Binding a surface of strands and loops on a bacterial head decoration protein

The surface that the binder covers on this bacterial head decoration protein is made of several strands, their neighboring loops and the end of a helix. It mixes exposed backbone groups and hydrophobic side chains with a scattering of charges. The binder is a miniprotein of 74 residues.

Target sequence: MINAINCIYTDATLRIATKGTVKAGTVLGEITAANVLAPYKSDAEDGSEIPSYILVNDVENTTDSSLDVQNVRVIACGQVDGDALVFAKSGDTVDVIKTTLKNNGILVMNVQKGIGD

Starting binder sequence: SNRKYQVEPNMREVMDEFSRRHGIEFVPDPKTGLFSERTIRRPRRGIRQSPDEFERLVERNNRRQRRRQRRQSQ

This is the structural model for those sequences.
Amino acid sequence: MINAINCIYTDATLRIATKGTVKAGTVLGEITAANVLAPYKSDAEDGSEIPSYILVNDVENTTDSSLDVQNVRVIACGQVDGDALVFAKSGDTVDVIKTTLKNNGILVMNVQKGIGD
Amino acid sequence: SNRKYQVEPNMREVMDEFSRRHGIEFVPDPKTGLFSERTIRRPRRGIRQSPDEFERLVERNNRRQRRRQRRQSQ
Repeated sequence: MINAINCIYTDATLRIATKGTVKAGTVLGEITAANVLAPYKSDAEDGSEIPSYILVNDVENTTDSSLDVQNVRVIACGQVDGDALVFAKSGDTVDVIKTTLKNNGILVMNVQKGIGD
Repeated sequence: SNRKYQVEPNMREVMDEFSRRHGIEFVPDPKTGLFSERTIRRPRRGIRQSPDEFERLVERNNRRQRRRQRRQSQ
């Protein structure tokens, strides 16, 4: 479970494209056409390139194909530990997305740059 | 179609800012303690809030919660 405070939570459907576990703290975006969430990837073109939610608990796809997991708890607003954030795409970083998350109501803590001295 | 939200206690100002940024209204459901969303198309204010207003509201609310917890612990 990710460590967060002052949160607004919602439940959503999470699309997990391949077998495996999406870890708590994974940054998520919304696939606009399907109204489901997916792990954020900076090079996506379906809407999930816009980081907007954080996964609260580990979620597993045990199948050999894409799985839509319903009733997944996510953070829509709140303060999260930047060191706890997880990225599905190698090379994606918190520094690139923290302003977008802030504009959506998710504040990344433990990062001093860009926050008052 | 409507998301349901669980909101931590003492979050009114944060909820108001979230509503403003996302164009929704929180509609309470007393049976579940959750909030449904209702889309709002009409801006309510002419004064634009700064990008940092959310940060200030959350930090102020965090300080209030810490003070309450300290008093209860002592």

At the outset, the binder's N-terminal loop runs alongside target residues Asn6 to Thr10, its first helix lies over Ile8, Ala76 and Cys77, and its third helix meets Lys102, Leu107 and Gln79. All structures and binding effects here are model predictions, and experiments might show otherwise. Each step makes one or more swaps in the template, the best design so far, and is judged against it.

The first step combines R3Y and E55Q, and the prediction is that binding weakens greatly. In the template, binder Arg3 forms a salt bridge with target Glu30 and a hydrogen bond to Tyr53, while binder Glu55, in the third helix, pairs with target Lys102. The swaps remove a complementary charge at both sites, and the variant has no reliable placement on the target. Lost charge pairing is a plausible cause, though the blame cannot be divided.

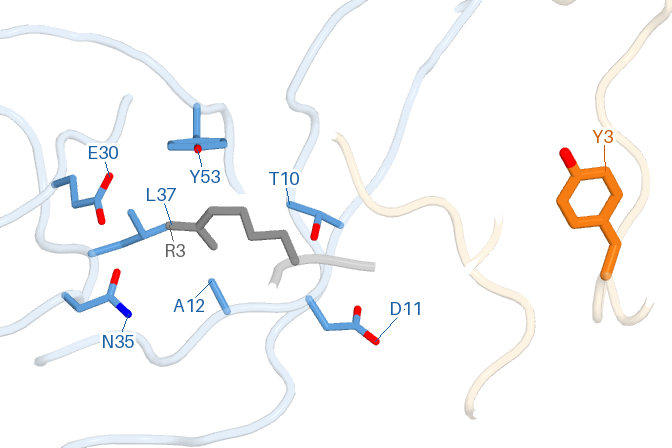
R3Y, overlaid on the earlier pose, near target Thr10, Glu30 and Tyr53, with the old side chain gray, the new one orange and target residues blue. These views use one predicted model apiece and draw its polar contacts as dashes; the description keeps to bonds found in a majority of the models.

With Q6R and V58N, the model indicates a much stronger interface. Binder Arg6 keeps the loop's backbone hydrogen bond with target Tyr9, but gives up glutamine's hydrogen bond to Arg73 and brings a like charge near it. In the third helix, Asn58 still rests against target Leu107 and trades valine's packing on Gln79 for a hydrogen bond to Asn6. That bond may help, but the contacts hardly explain so large a gain. Both swaps enter the template.

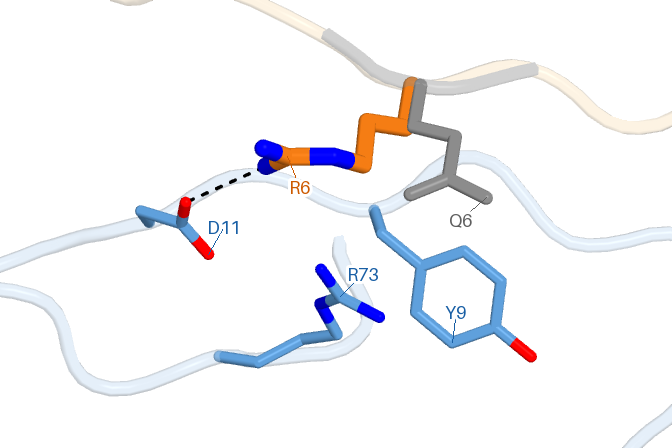
Q6R beside target Tyr9, Asp11 and Arg73.

The N58V and N62D substitutions sharply reduce predicted affinity. Binder Val58 returns to target Gln79 and Leu107, giving up the bond to Asn6. A helical turn away, Asp62 bonds to target Asn6 but no longer to Gln79, perhaps because a carboxylate cannot donate a hydrogen bond as an amide can. The whole binder also shifts, and its Glu8 and Phe54 lose contacts, so the damage cannot be assigned to one swap. The template stands.

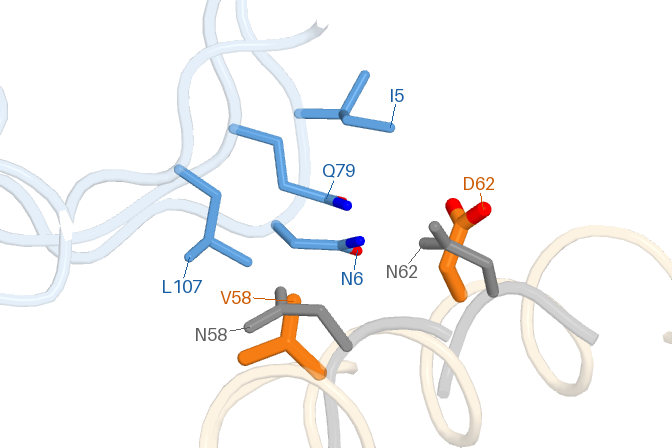
N58V and N62D with target Asn6, Gln79 and Leu107.

Following Q49K and N62D, the modelled complex is about equally stable. Binder position 49, in the second helix, has no lasting contact with the target as either residue. Asp62 loses the asparagine's hydrogen bonds to target Asn6 and Gln79 and only grazes the latter. Those bonds seem dispensable here, unless the lysine offsets their loss. Neither swap is kept.

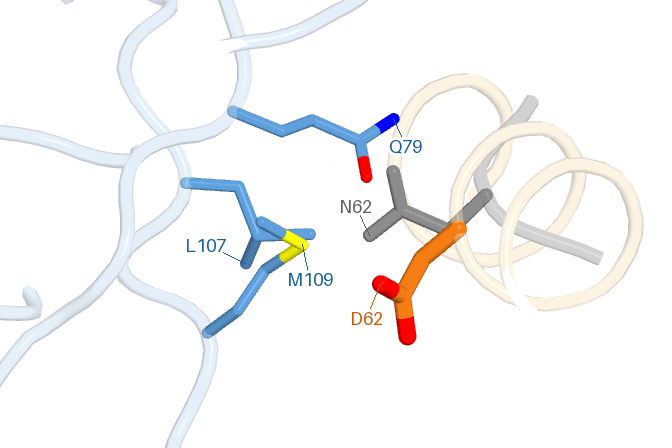
N62D near target Gln79, Leu107 and Met109, with the old binder overlaid on the new pose.

In terms of predicted binding, E8V with N61K falls far behind the template. Binder Glu8 hydrogen bonds to the backbone of target Asn6 and Cys7 and also bonds to Tyr9, whereas binder Asn61 only brushes Asn6. The variant finds no dependable binding position. Suspicion falls on the valine, whose side chain cannot form hydrogen bonds, but this pair alone cannot clear the lysine.

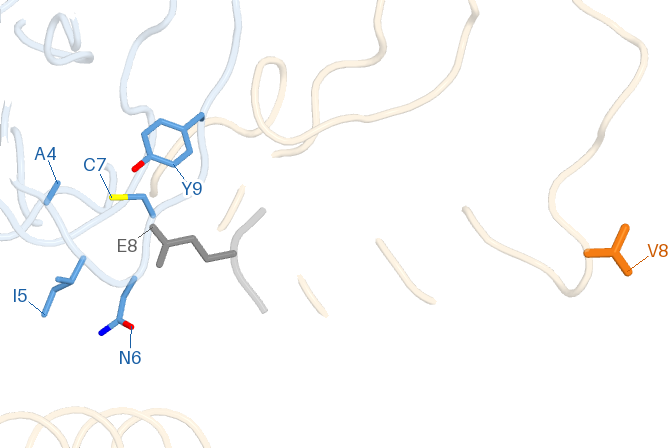
E8V, overlaid on the earlier pose, beside target Asn6, Cys7 and Tyr9.

For S50A with N58V, the expectation is much stronger binding. Binder position 50, in the loop before the third helix, stays clear of the target, and Val58 again exchanges the bond to target Asn6 for packing on Gln79, while keeping Leu107. Elsewhere, binder Tyr5 reaches target Ala76, Asn10 bonds to Asn6 and Met11 meets Ile8. Since valine at 58 also appears in a much poorer variant, its value seems to depend on context, and alanine may help by altering how the helices sit. Both swaps are carried forward.

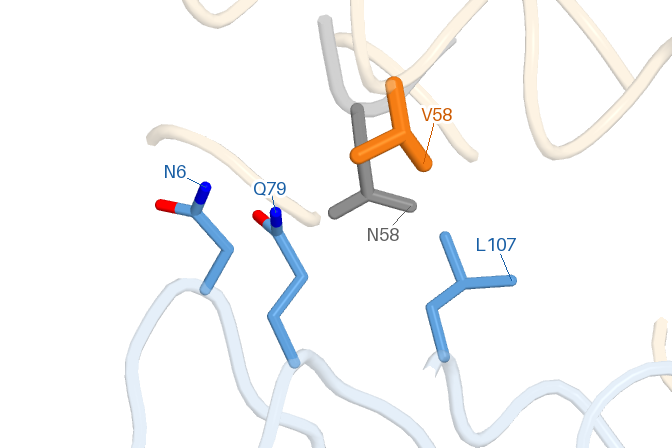
N58V among target Asn6, Gln79 and Leu107.

Given I40F and P51D, the model reports a greatly weakened interface. Binder Ile40, in the second helix, packs against target Ile8, and Pro51, at the start of the third, lies against Lys102 and Asn103. No trustworthy arrangement emerges for the variant. A rigid aromatic ring may crowd Ile8, or aspartate may forfeit proline's shape and backbone restraint despite the nearby lysine. The template is unchanged.

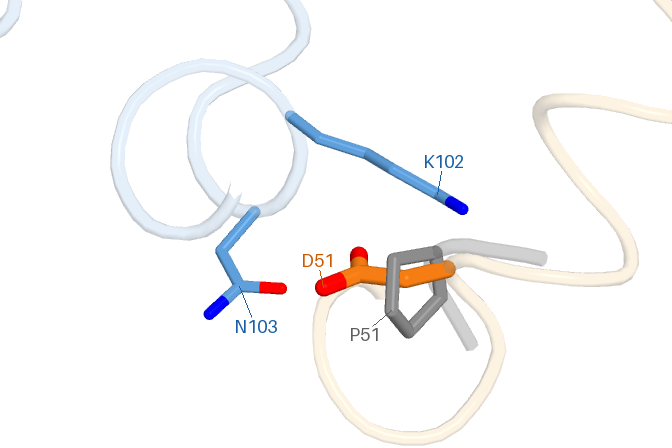
P51D, overlaid on the earlier pose, next to target Lys102 and Asn103.

The R48N and D52A substitutions lower predicted affinity steeply. Binder Arg48 lies against target Asn103 and shares a backbone hydrogen bond with it, while binder Asp52 forms a salt bridge with Lys102. Asparagine offers less surface for packing and alanine has no charge, so both swaps could loosen the hold on the target's helix end. The model cannot place this variant with confidence, and it is set aside.

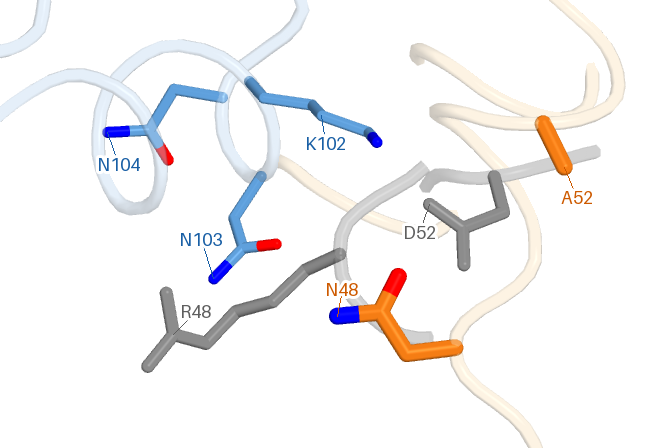
R48N and D52A, overlaid on the earlier pose, with target Lys102, Asn103 and Asn104.

After N10F and I47F, the computed complex is far less stable. In the binder's first helix, Phe10 loses asparagine's hydrogen bond to target Asn6 and scarcely meets it. Phe47 extends isoleucine's packing on target Gly105 to Cys77, but nearby binder Arg44 loses its bond to the backbone of Ser52 and its packing on Ala76. The ring may gain contact at its neighbor's expense, though the lost bond at position 10 could matter as much. Neither swap survives.

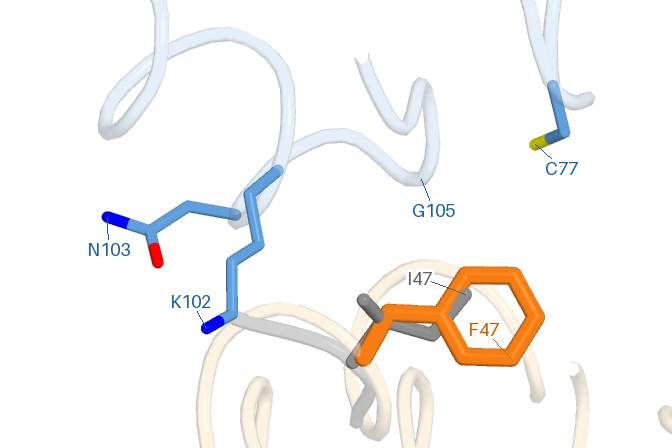
I47F near target Cys77, Asn103 and Gly105.

As far as predicted binding goes, R6E is a large setback. Binder Glu6 keeps the backbone bond with target Tyr9 and forms a salt bridge with Arg73, which looks attractive in isolation. However, binder Tyr5, Asn10 and Met11 lose the very contacts they gained with S50A and N58V, while Glu8 and Phe18 pick up others. The new charge pair may draw the binder into a poorer overall fit. Arginine stays.

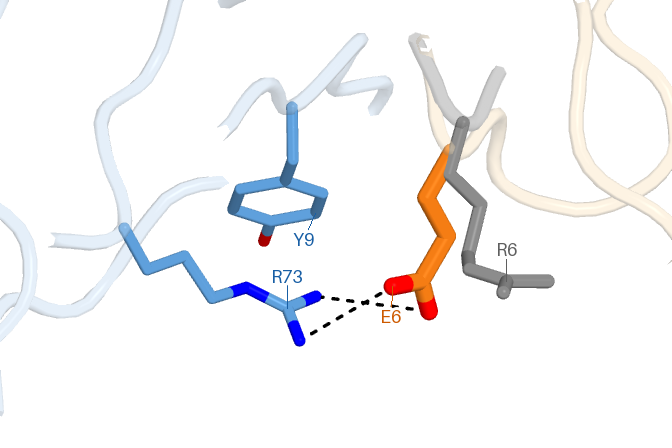
R6E beside target Tyr9 and Arg73.

Made alone, E8V is expected to weaken binding severely. Valine removes the side-chain hydrogen bonds from binder Glu8 to the backbone of target Asn6 and Cys7, and again no convincing complex results. This swap is therefore enough to account for the earlier loss alongside N61K. The exposed target backbone appears to need a polar partner, and the template keeps its glutamate.

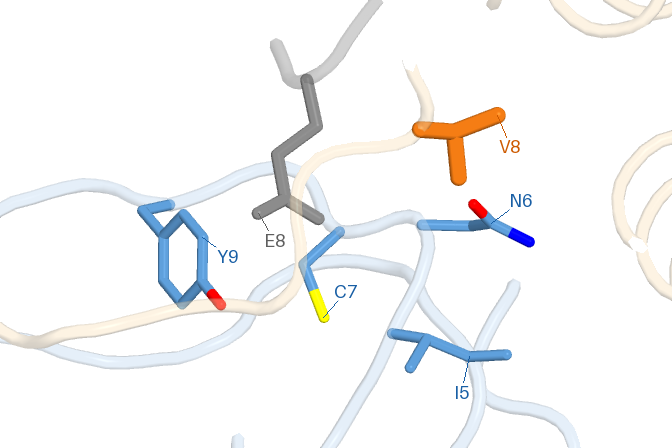
E8V alone, overlaid on the earlier pose, with target Ile5, Asn6, Cys7 and Tyr9.

With Y5F, the model points to a far weaker interface. Binder Tyr5 packs against target Ile8, Thr10 and Ala76. Phenylalanine lacks only the hydroxyl, yet the variant's position on the target becomes uncertain. The template shows no hydrogen bond from that hydroxyl to the target, so its contacts leave the effect unexplained. Tyrosine is retained.

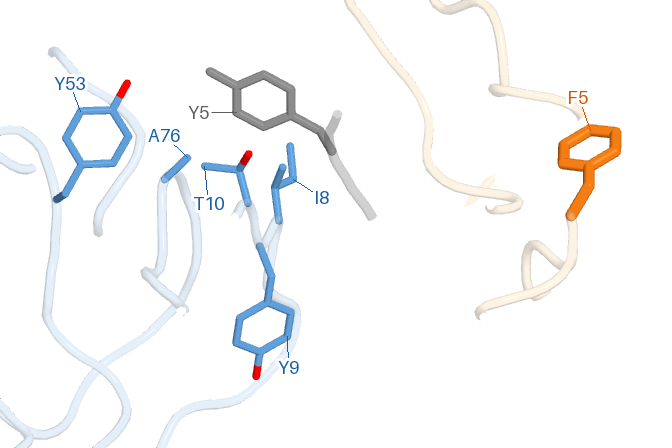
Y5F, overlaid on the earlier pose, among target Ile8, Thr10, Tyr53 and Ala76.

The P43A substitution enhances predicted affinity. Neither residue makes steady contact with the target, but position 43 lies within the binder's second helix, just before Arg44. Proline lacks a backbone amide hydrogen and tends to distort helices, so alanine may allow a better shape. Farther off, binder Arg3 and Tyr5 gain hydrogen bonds to target Tyr53, and Arg3 packs on Thr10, while Met11 and Pro51 give up some packing. Ala43 joins the template.

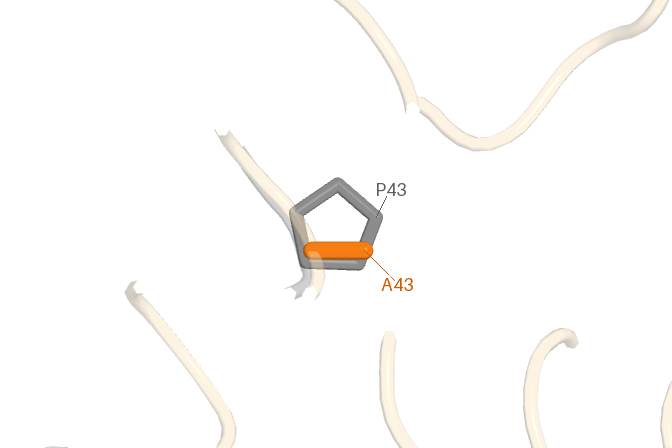
P43A in the binder, with no target residue close enough to be drawn.

Following R6Y, the predicted complex is about as stable as before. Binder Tyr6 preserves the backbone bond with target Tyr9 and removes the like charge beside Arg73. That relief brings no clear gain, which suggests that the repulsion costs little and that a positive charge is not required here. The template keeps arginine.

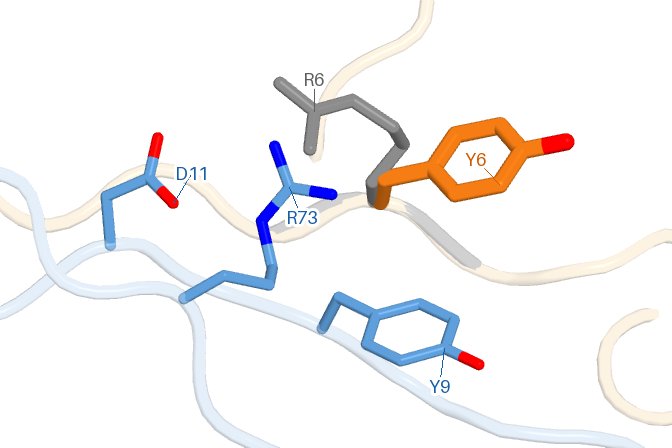
R6Y near target Tyr9, Asp11 and Arg73.

For computed binding, E55P is neither a gain nor a loss. Binder Pro55 still packs on target Lys102 and Leu107, though the salt bridge disappears and binder Pro51 loses touch with Lys102. Binder Asp52 may supply enough negative charge by itself. This tolerance hints that R3Y was the costlier swap in the first step, although both the replacement and the template differ. Glu55 remains.

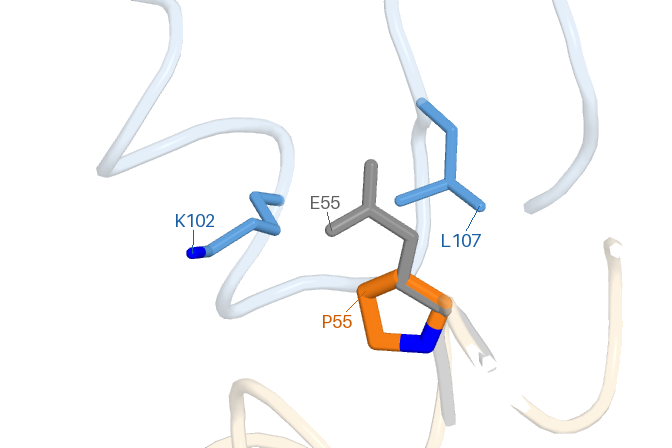
E55P against target Lys102 and Leu107.

I47L is expected to leave binding essentially unchanged. Where binder Ile47 packs on target Gly105, leucine only skims Cys77 and the stretch from Asn103 to Gly105, and binder Arg48 loses its backbone bond with Asn103. The site seems to accept a differently branched side chain of the same size, even with looser contact. The swap is not adopted.

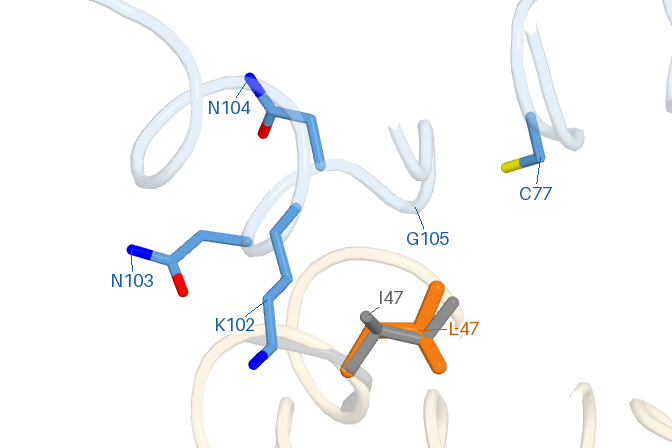
I47L near target Cys77, Asn103, Asn104 and Gly105.

With R6L and I40M, the modelled interface is about as strong as the template's. Binder Leu6 holds the backbone bond with target Tyr9, and Met40 packs on Ile8 as isoleucine does. Binder Arg44 and Pro51 add packing on target Tyr53 and Asn103, respectively, without evident benefit. Flexible methionine probably adapts to the space isoleucine fills. The template stays as it is.

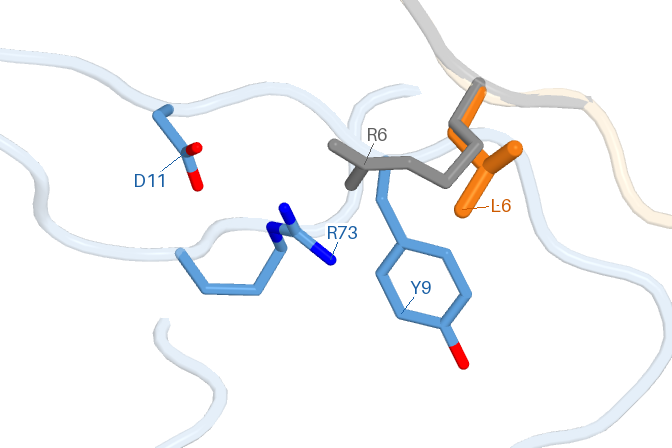
R6L beside target Tyr9, Asp11 and Arg73.

The best design overall is the template reached with P43A. It differs from the start by Q6R, P43A and S50A, position 58 having returned to valine. It is predicted to bind far better than the starting design, and its interface is modelled with confidence.

Final binder sequence: SNRKYRVEPNMREVMDEFSRRHGIEFVPDPKTGLFSERTIRRARRGIRQAPDEFERLVERNNRRQRRRQRRQSQ

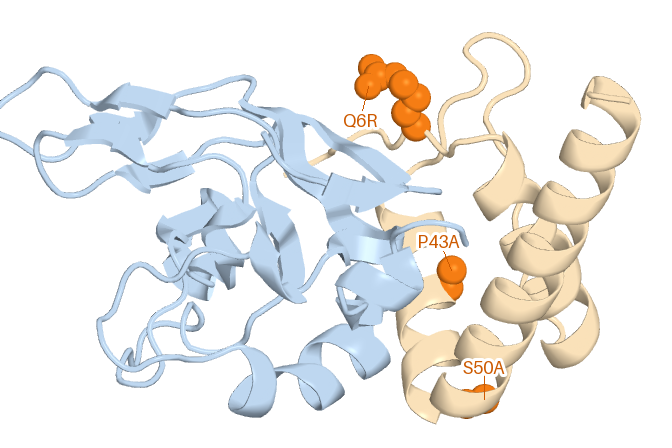
The whole final complex, with the target pale blue, the binder pale orange and the side chains that differ from the start as orange spheres.

On this target, the predictions favor a binder loop that pairs its backbone with target Cys7 to Thr10. The clearest side-chain preferences are binder Glu8, bonding to the backbone of Asn6 and Cys7, and Tyr5, packing on Ile8, Thr10 and Ala76; valine and phenylalanine, respectively, are to be avoided. Binder position 6 accepts arginine, tyrosine or leucine, but fares poorly with glutamate despite its salt bridge. Evidence from paired swaps, which is less certain, supports binder Arg3 against target Glu30, Asn10 against Asn6, Arg48 against Asn103, and Pro51 and Asp52 against Lys102.

The favored helices offer medium-sized aliphatic side chains at binder positions 40 and 47, facing target Ile8 and Gly105, with phenylalanine suspect at both. Binder Arg44 reaches the target backbone at Ser52, Ala76 and Asn104, while Phe54 and Val58 cover Leu107, although positions 44 and 54 are never varied. The charge at binder position 55 appears optional. Away from direct contact, the predictions prefer alanine to proline at binder position 43 and, less certainly, to serine at 50, probably for the way it lets the helices present their side chains.